Engineer: The site on this DRTGG domain-containing protein, from a Spirochaetales bacterium, mixes hydrophobic helical surface with acidic side chains and a loop. How does a binder cover the greasy part while satisfying the polar groups around it?

The target is MTFSDVLDAVSAEILNKGKNFESQKIRHIVACDLMSDVLVTEYEEILLVTSLPSEQTARTADMVGAAGILLVNGKAAQSGLAELCRKQNLTLLRTPCSTFETCWRLGGRQGALS

The starting 63-residue minibinder is SPLAEAFAALVRAMRRFLDPDYYDFFLDEFREALSRSSEDEAGFVIPKYFRLLPRFVRRRLSQ

Here is the predicted structure of the unmutated complex.
């Protein structure tokens, strides 16, 4: 899965393009609003799907080596989140879709082949 | 206790390997995780946090 697949699946808006945006692989999807639970995930190259629009989300994504962040429920990125994503070359996307709809649409595109 | 010793060891590792902003953030999230955990769950959570640190440091060095 790539970020192009994500844009198509959930009509996502790009808030920041990370380094290697066009070629970056997404191997797993983690949907969670509790960053202490995200920190203990052992999956790599994750898309972090969350409604938490604060700086905390960028620090979590950086610590776990996430491929990118997708804000759901139409959440606008707080300035601290947007700034850290720019500094860290971390992809930041935004979708009007709910958490469940996002997971369903993304899981349908990936789960058929796994 | 073994859990108290494991907790202290993790805090020392975090202090050694993380810059101040990440140390404070990581410690706060770890404390929150433990506050929600039963004693059995805490023995499960601490090792996961230990495994996170070398992965993060290794990734930073490869940048």
């Amino acid at each position: 899965m790539t970020f192009s697949d994500v844009l198509d699946a959930v009509s996502a808006e790009i808030l920041n393009k990370g380094k290697n945006f066009e070629s970056q692989k997404i191997r797993h999807i983690v949907a969670c609003d509790l960053m202490s639970d995200v920190l203990v995930t052992e999956y790599e190259e994750i898309l972090l799907v969350t409604s938490l629009p604060s700086e905390q989300t960028a620090r979590t994504a950086d610590m776990v080596g996430a491929a990118g962040i997708l804000l759901v429920n139409g959440k606008a990125a707080q300035s601290g989140l947007a700034e850290l994503c720019r500094k860290q070359n971390l992809t930041l996307l935004r979708t009007p879709c709910s958490t469940f709809e996002t997971c369903w649409r993304l899981g349908g595109r990936q789960g058929a082949l796994s | 206790s073994p859990l108290a010793e494991a907790f202290a060891a993790l805090v020392r590792a975090m202090r050694r390997f993380l810059d101040p902003d990440y140390y404070d953030f990581f410690l706060d999230e770890f404390r929150e995780a433990l506050s929600r955990s039963s004693e059995d769950e805490a023995g499960f959570v601490i090792p996961k946090y230990f495994r996170l640190l070398p992965r993060f440091v290794r990734r930073r060095l490869s940048q």

Analyst: All structures and binding effects here are computed predictions, not measurements. The binder starts with helices 2 and 3 against the site. Its F25 and L52 both rest on target L39 and M63, with polar contacts around them.

Engineer: What does L52Q do in helix 3?

Analyst: It is predicted to weaken binding, so the starting design remains the current lead. Leucine sits against target L39, M63 and V64, while the glutamine variant has no reliable placement. Losing that hydrophobic contact may be costly in this background.

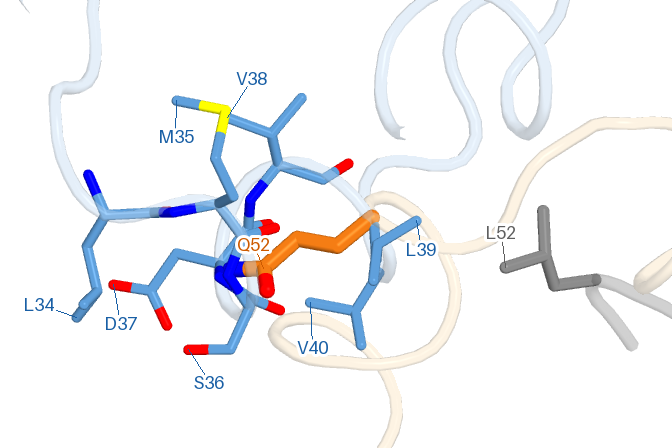
L52Q is overlaid on the earlier pose near target L39 and V40, with the old side chain gray, the new one orange and target residues blue. Here and below, any dashes link polar atoms that lie close in one sampled model; the description keeps to bonds found in a majority of the models.

Engineer: And K48A, on the same helix?

Analyst: Predicted affinity rises, and this becomes the current lead. Alanine keeps the lysine's contact with target V40, and binder D21 now touches target R59. A small nonpolar group may suit the valine better than a long charged one.

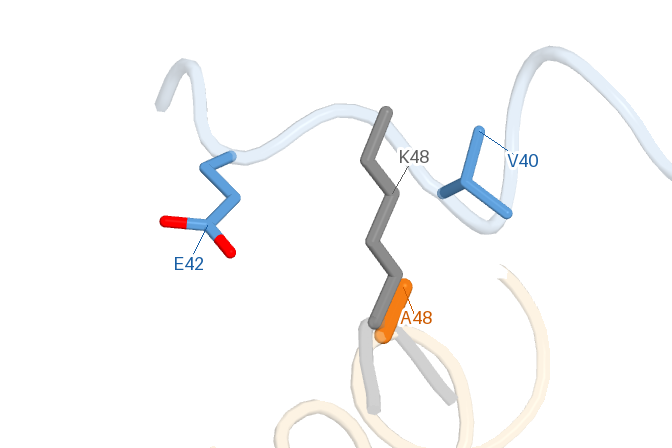
K48A is shown with target V40 and E42.

Engineer: What about D21W in helix 2 together with L52Y?

Analyst: The calculation strongly disfavors the pair, and both are dropped. Binder D21 had a salt bridge to target R59, and L52 covered the hydrophobic patch. The variant cannot be placed with confidence. Either ring could be too bulky, but this round cannot separate them.

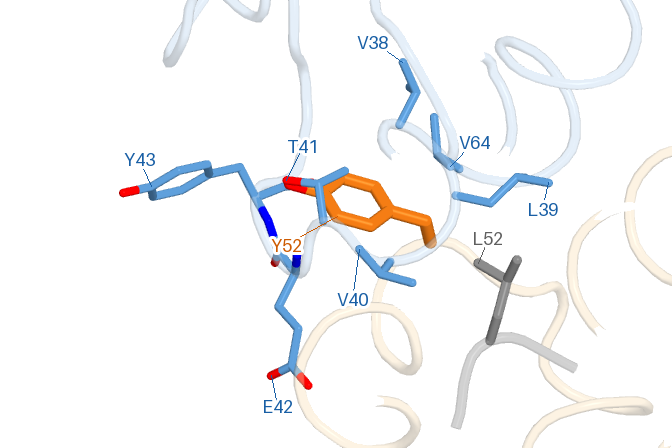
L52Y is overlaid on the earlier pose near target L39, T41 and V64.

Engineer: How does F30L fare in helix 2?

Analyst: It is predicted to strengthen binding and joins the current lead. Neither side chain holds a contact with the target. Elsewhere, binder F26 gains target L39 and binder E32 gains target S36, while binder D21 loses its salt bridge. The effect is probably indirect, perhaps through how the helix settles.

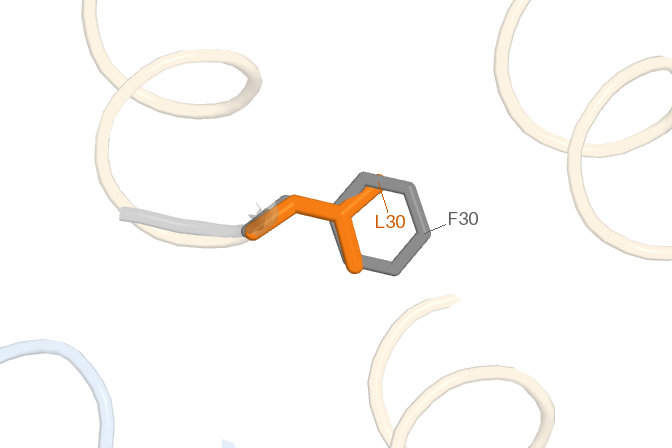
F30L is shown, with no target residue near enough to draw.

Engineer: Suppose L52Q comes with F56Y, also in helix 3?

Analyst: The calculation favors this pair, and both carry forward. Q52 hydrogen-bonds to the backbone of target L39 and T41 and still touches V64. Y56 lies against target D62 and M63, as phenylalanine did. Binder R51 and R55 gain backbone hydrogen bonds to target V40 and E42 respectively, though binder R51 and R60 lose salt bridges.

Backbone bonding plausibly repays the lost hydrophobic contact. But L52Q alone was disfavored in an earlier background, so neither edit can take sole credit.

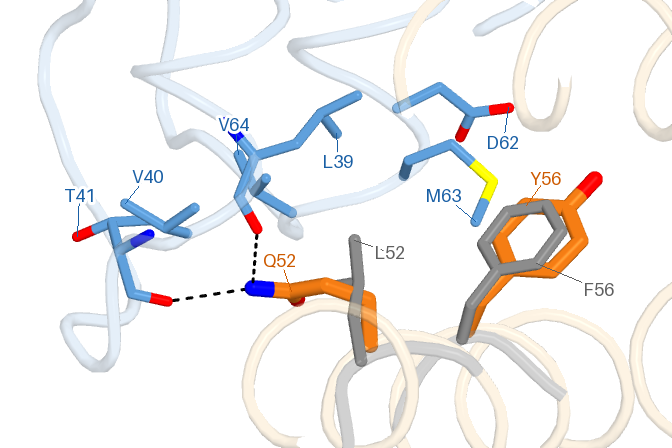
L52Q and F56Y are shown with target L39, T41, D62, M63 and V64.

Engineer: What comes of Y22E in helix 2 with P54A in helix 3?

Analyst: Predicted affinity rises, making this the current lead. The contacts do not explain why. Y22 lay against target R59, D62 and M63 and hydrogen-bonded to D62 and Q88, whereas E22 just puts a like charge near D62. Position 54 has no lasting target contact either way. Replacing proline may steady the helix, but that edit is not isolated.

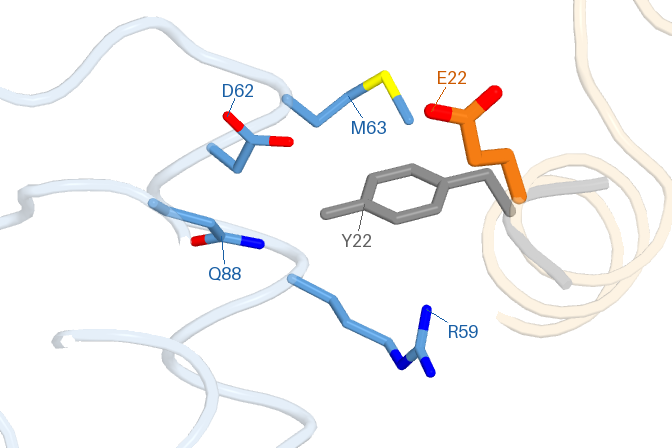
Y22E is shown with target R59, D62, M63 and Q88.

Engineer: And E32Y in helix 2 with binder R59Y in helix 3?

Analyst: Together they are predicted to weaken binding, and neither is kept. Position 32 moves from target S36 to L34. The arginine hydrogen-bonded to the backbone of target M63 and touched G65, while tyrosine there holds no contact. Binder R55 also loses its salt bridge to target E44. These polar losses may account for the decline.

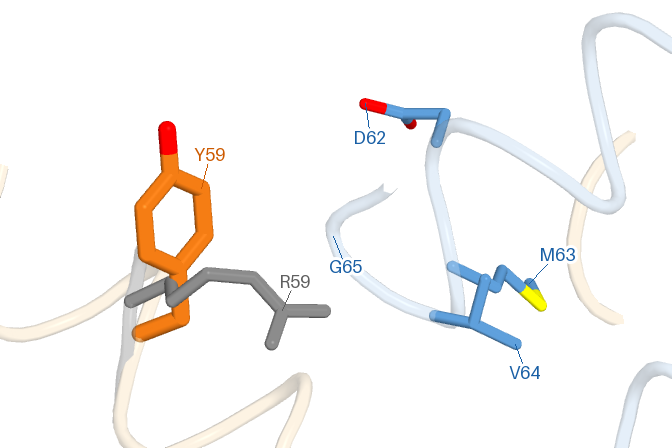
Binder R59Y is shown with target D62, M63, V64 and G65.

Engineer: Does R55K matter, in helix 3?

Analyst: Predicted affinity is about level, so the current lead stands. Lysine keeps the salt bridge to target E44 but gives up arginine's hydrogen bond to the E42 backbone. That bond appears dispensable with the charge pair in place.

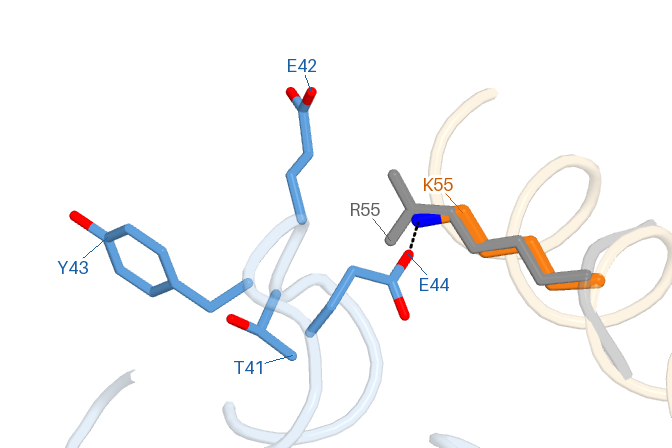
R55K is shown with target T41, E42, Y43 and E44.

Engineer: What happens with Q52Y?

Analyst: Predicted affinity falls sharply, and glutamine stays. It bonded to the backbone of target L39 and T41, whereas the tyrosine variant finds no dependable pose. A rigid ring probably fits poorly where slimmer leucine and glutamine can sit, which would also fit the earlier L52Y pair.

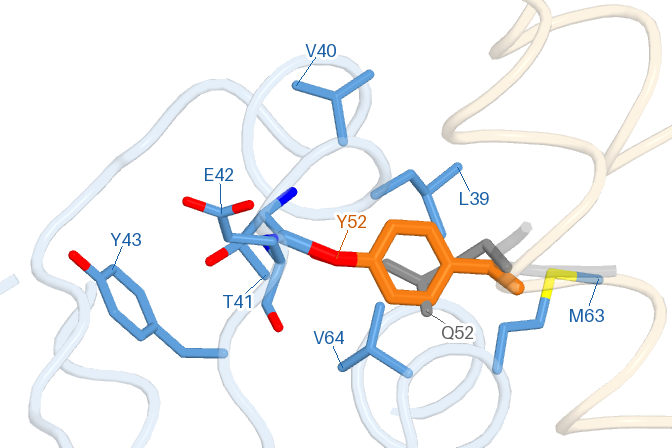
Q52Y is shown with target L39, T41, M63 and V64.

Engineer: How about F26V in helix 2?

Analyst: The calculation shows no clear preference, and the edit is not adopted. Phenylalanine touches target L39 and M63, and valine keeps only M63. A large side chain seems optional here.

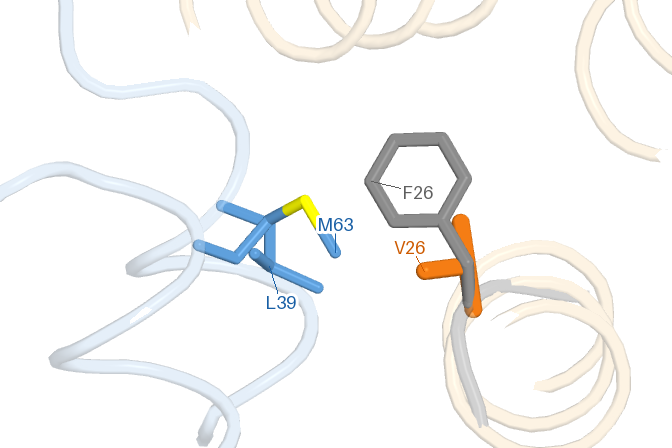
F26V is shown with target L39 and M63.

Engineer: And next door, F25V?

Analyst: That is predicted to weaken binding greatly, so it is discarded. The ring spans target L39, R59, T60 and M63, while valine reaches only R59. It likely leaves the central hydrophobic surface uncovered.

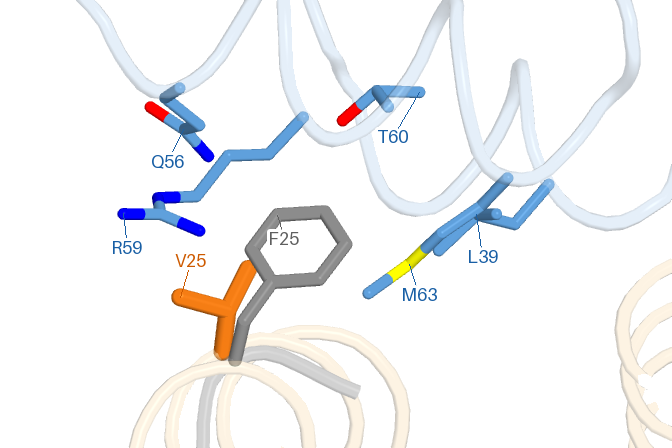
F25V is shown with target L39, R59, T60 and M63.

Engineer: What do R51I and Q52W do together?

Analyst: They are heavily disfavored by the calculation and go no further. Binder R51 bonded to the backbone of target V40 and T41, and Q52 to that of L39 and T41. No trustworthy pose emerges for the variant. Lost hydrogen bonds and tryptophan's bulk are both plausible causes.

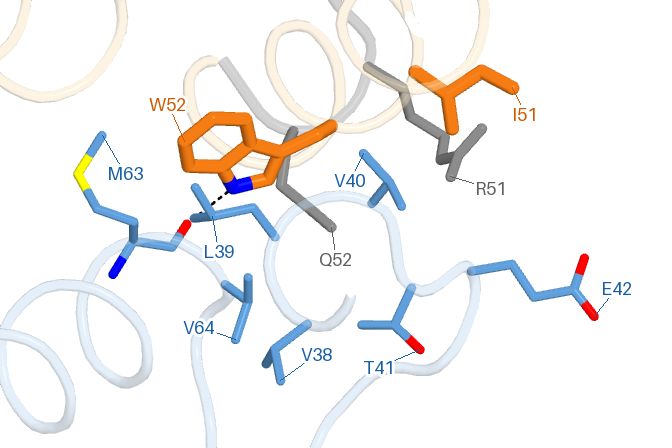
Q52W and R51I are shown with target L39, V40, T41 and E42.

Engineer: What about F25I with Y56V?

Analyst: Predicted affinity falls steeply, leaving the current lead unchanged. Both original rings lie on target M63, and without them the binder's position is uncertain. Shorter, branched side chains may cover too little, although each edit's share is unknown.

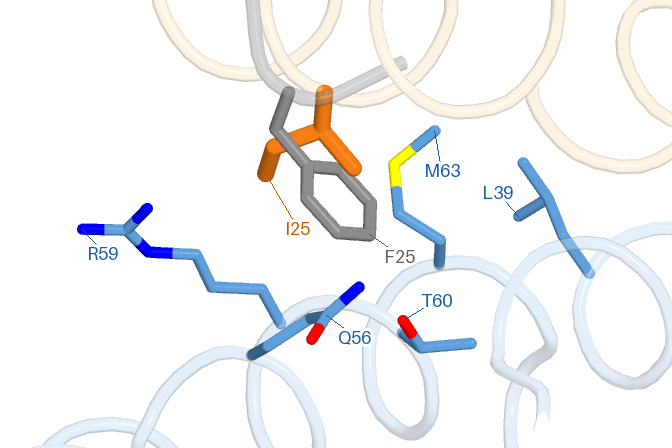
F25I is shown with target L39, R59, T60 and M63.

Engineer: What does E32Q change?

Analyst: Predicted binding is much the same, and glutamate stays. It rests on target S36, while glutamine only grazes S36 and Q56. The charge at this peripheral position seems to matter little.

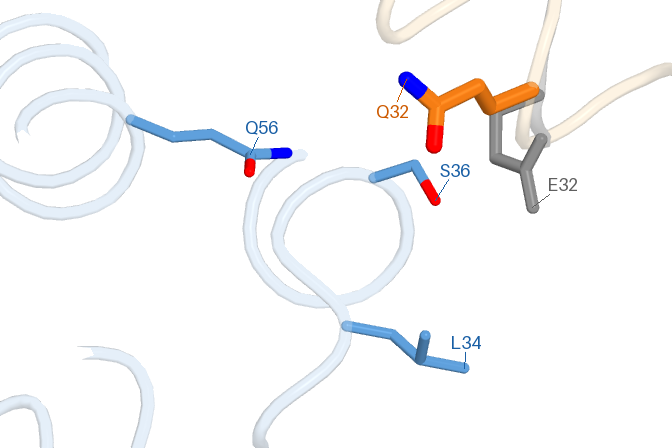
E32Q is shown with target L34, S36 and Q56.

Engineer: And F25D with E32D?

Analyst: The pair is predicted to weaken binding severely and is set aside. D25 forms a salt bridge with target R59 but loses the ring's contacts with L39, T60 and M63. D32 adds a hydrogen bond to target S36. The new polar contacts apparently cannot replace the hydrophobic coverage.

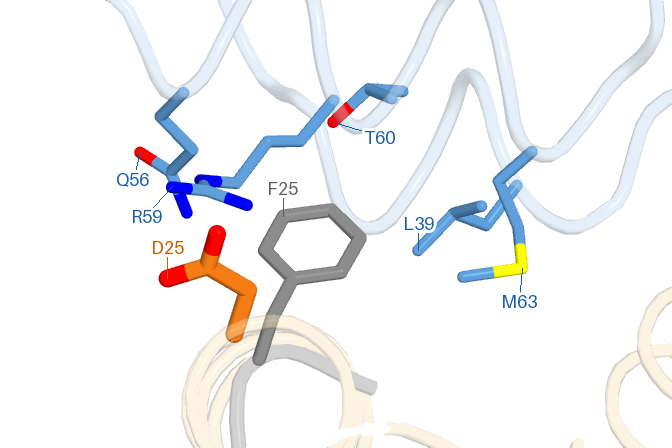
F25D is shown with target L39, R59, T60 and M63.

Engineer: How does E32D fare alongside Q52R?

Analyst: Predicted affinity hardly moves, so the current lead holds. D32 bonds to target S36. R52 preserves glutamine's hydrogen bonds to the backbone of target L39 and T41 and also touches M63. This suggests that position 52 accepts a long side chain if it is flexible and can donate those bonds.

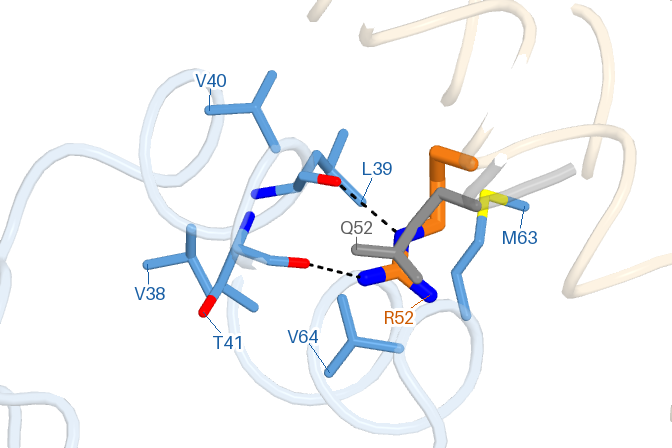
Q52R is shown with target L39, T41, M63 and V64.

Engineer: What of F25Y and F26Y together?

Analyst: The calculation rates them about even with the current lead, which stays. Y25 loses target L39 but keeps R59, T60 and M63 and adds hydrogen bonds to T60. Y26 retains target L39 and M63. The rings seem to do the same job, with no net gain from the hydroxyls.

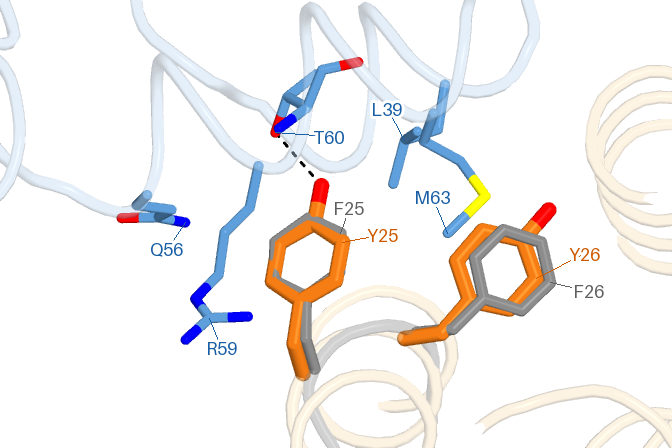
F25Y and F26Y are shown with target L39, R59, T60 and M63.

Engineer: And E32D by itself?

Analyst: It leaves predicted binding essentially unchanged and is not kept. Aspartate still touches target S36 and adds a hydrogen bond, perhaps one that water could supply equally well. This points to F25D as the main cause of that earlier pair's decline.

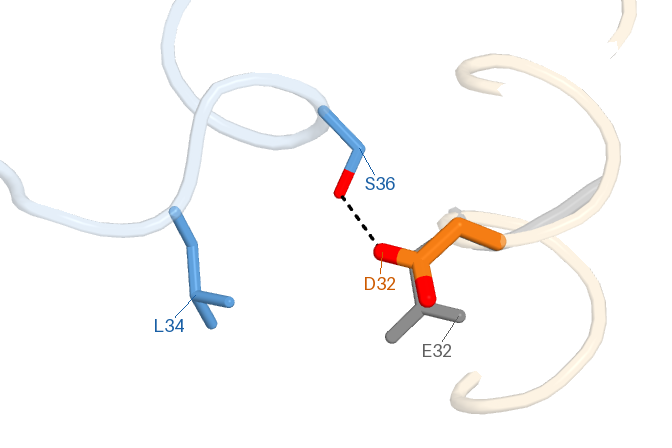
E32D is shown with target L34 and S36.

Engineer: What does F25W do?

Analyst: Predicted affinity holds about steady, so phenylalanine remains. Tryptophan covers the same target L39, R59, T60 and M63, while binder E29 loses its hydrogen bond to target Q56. There appears to be room for a larger ring but no reward for it.

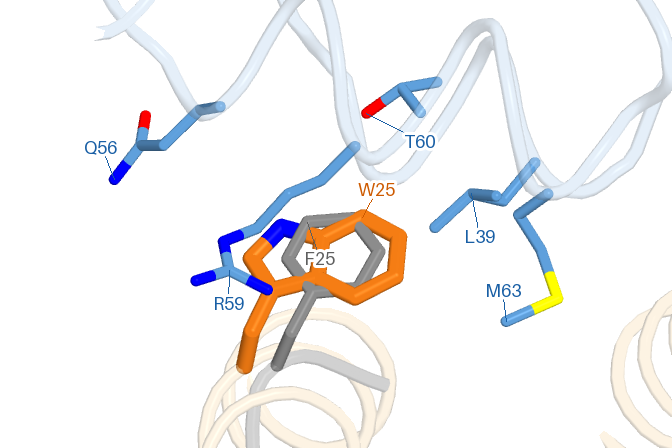
F25W is shown with target L39, R59, T60 and M63.

Engineer: Which design comes out best overall?

Analyst: The one carrying Y22E, F30L, K48A, L52Q, P54A and F56Y. The calculation favors it far above the start and models its interface confidently.

Its sequence is SPLAEAFAALVRAMRRFLDPDEYDFFLDELREALSRSSEDEAGFVIPAYFRQLARYVRRRLSQ

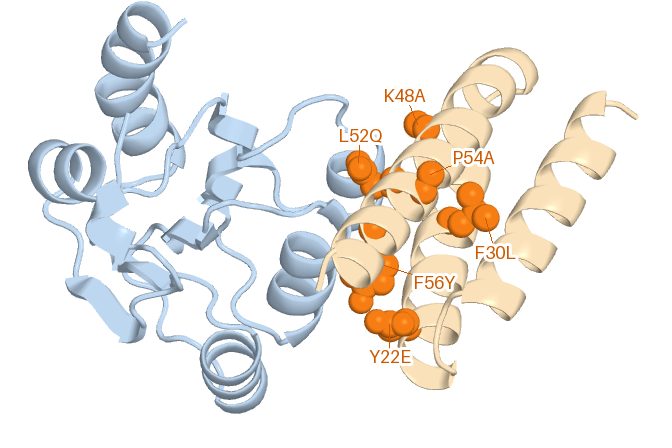
The final complex shows the target in pale blue, the binder in pale orange and the changed side chains as orange spheres.

Engineer: So what does this target want from a binder?

Analyst: The predictions favor an aromatic ring at binder position 25, over the target surface around T60 and M63. At 52 they favor a flexible hydrogen-bond donor, glutamine or arginine, reaching the backbone of target L39 and T41, though glutamine's benefit appears only alongside Y56 in the later background. Alanine at 48 suits target V40.

The favored design also keeps binder Y56 on target M63, binder R51 and R59 bonded to target backbone, and a positive charge at 55 near target E44. Binder E29 and Y49 bond to the backbone of target S36, but neither is varied. Positions 26 and 32 tolerate several side chains, and positions off the interface, such as 30, can still matter. The calculation argues most clearly against small or acidic side chains at 25 and aromatic rings at 52.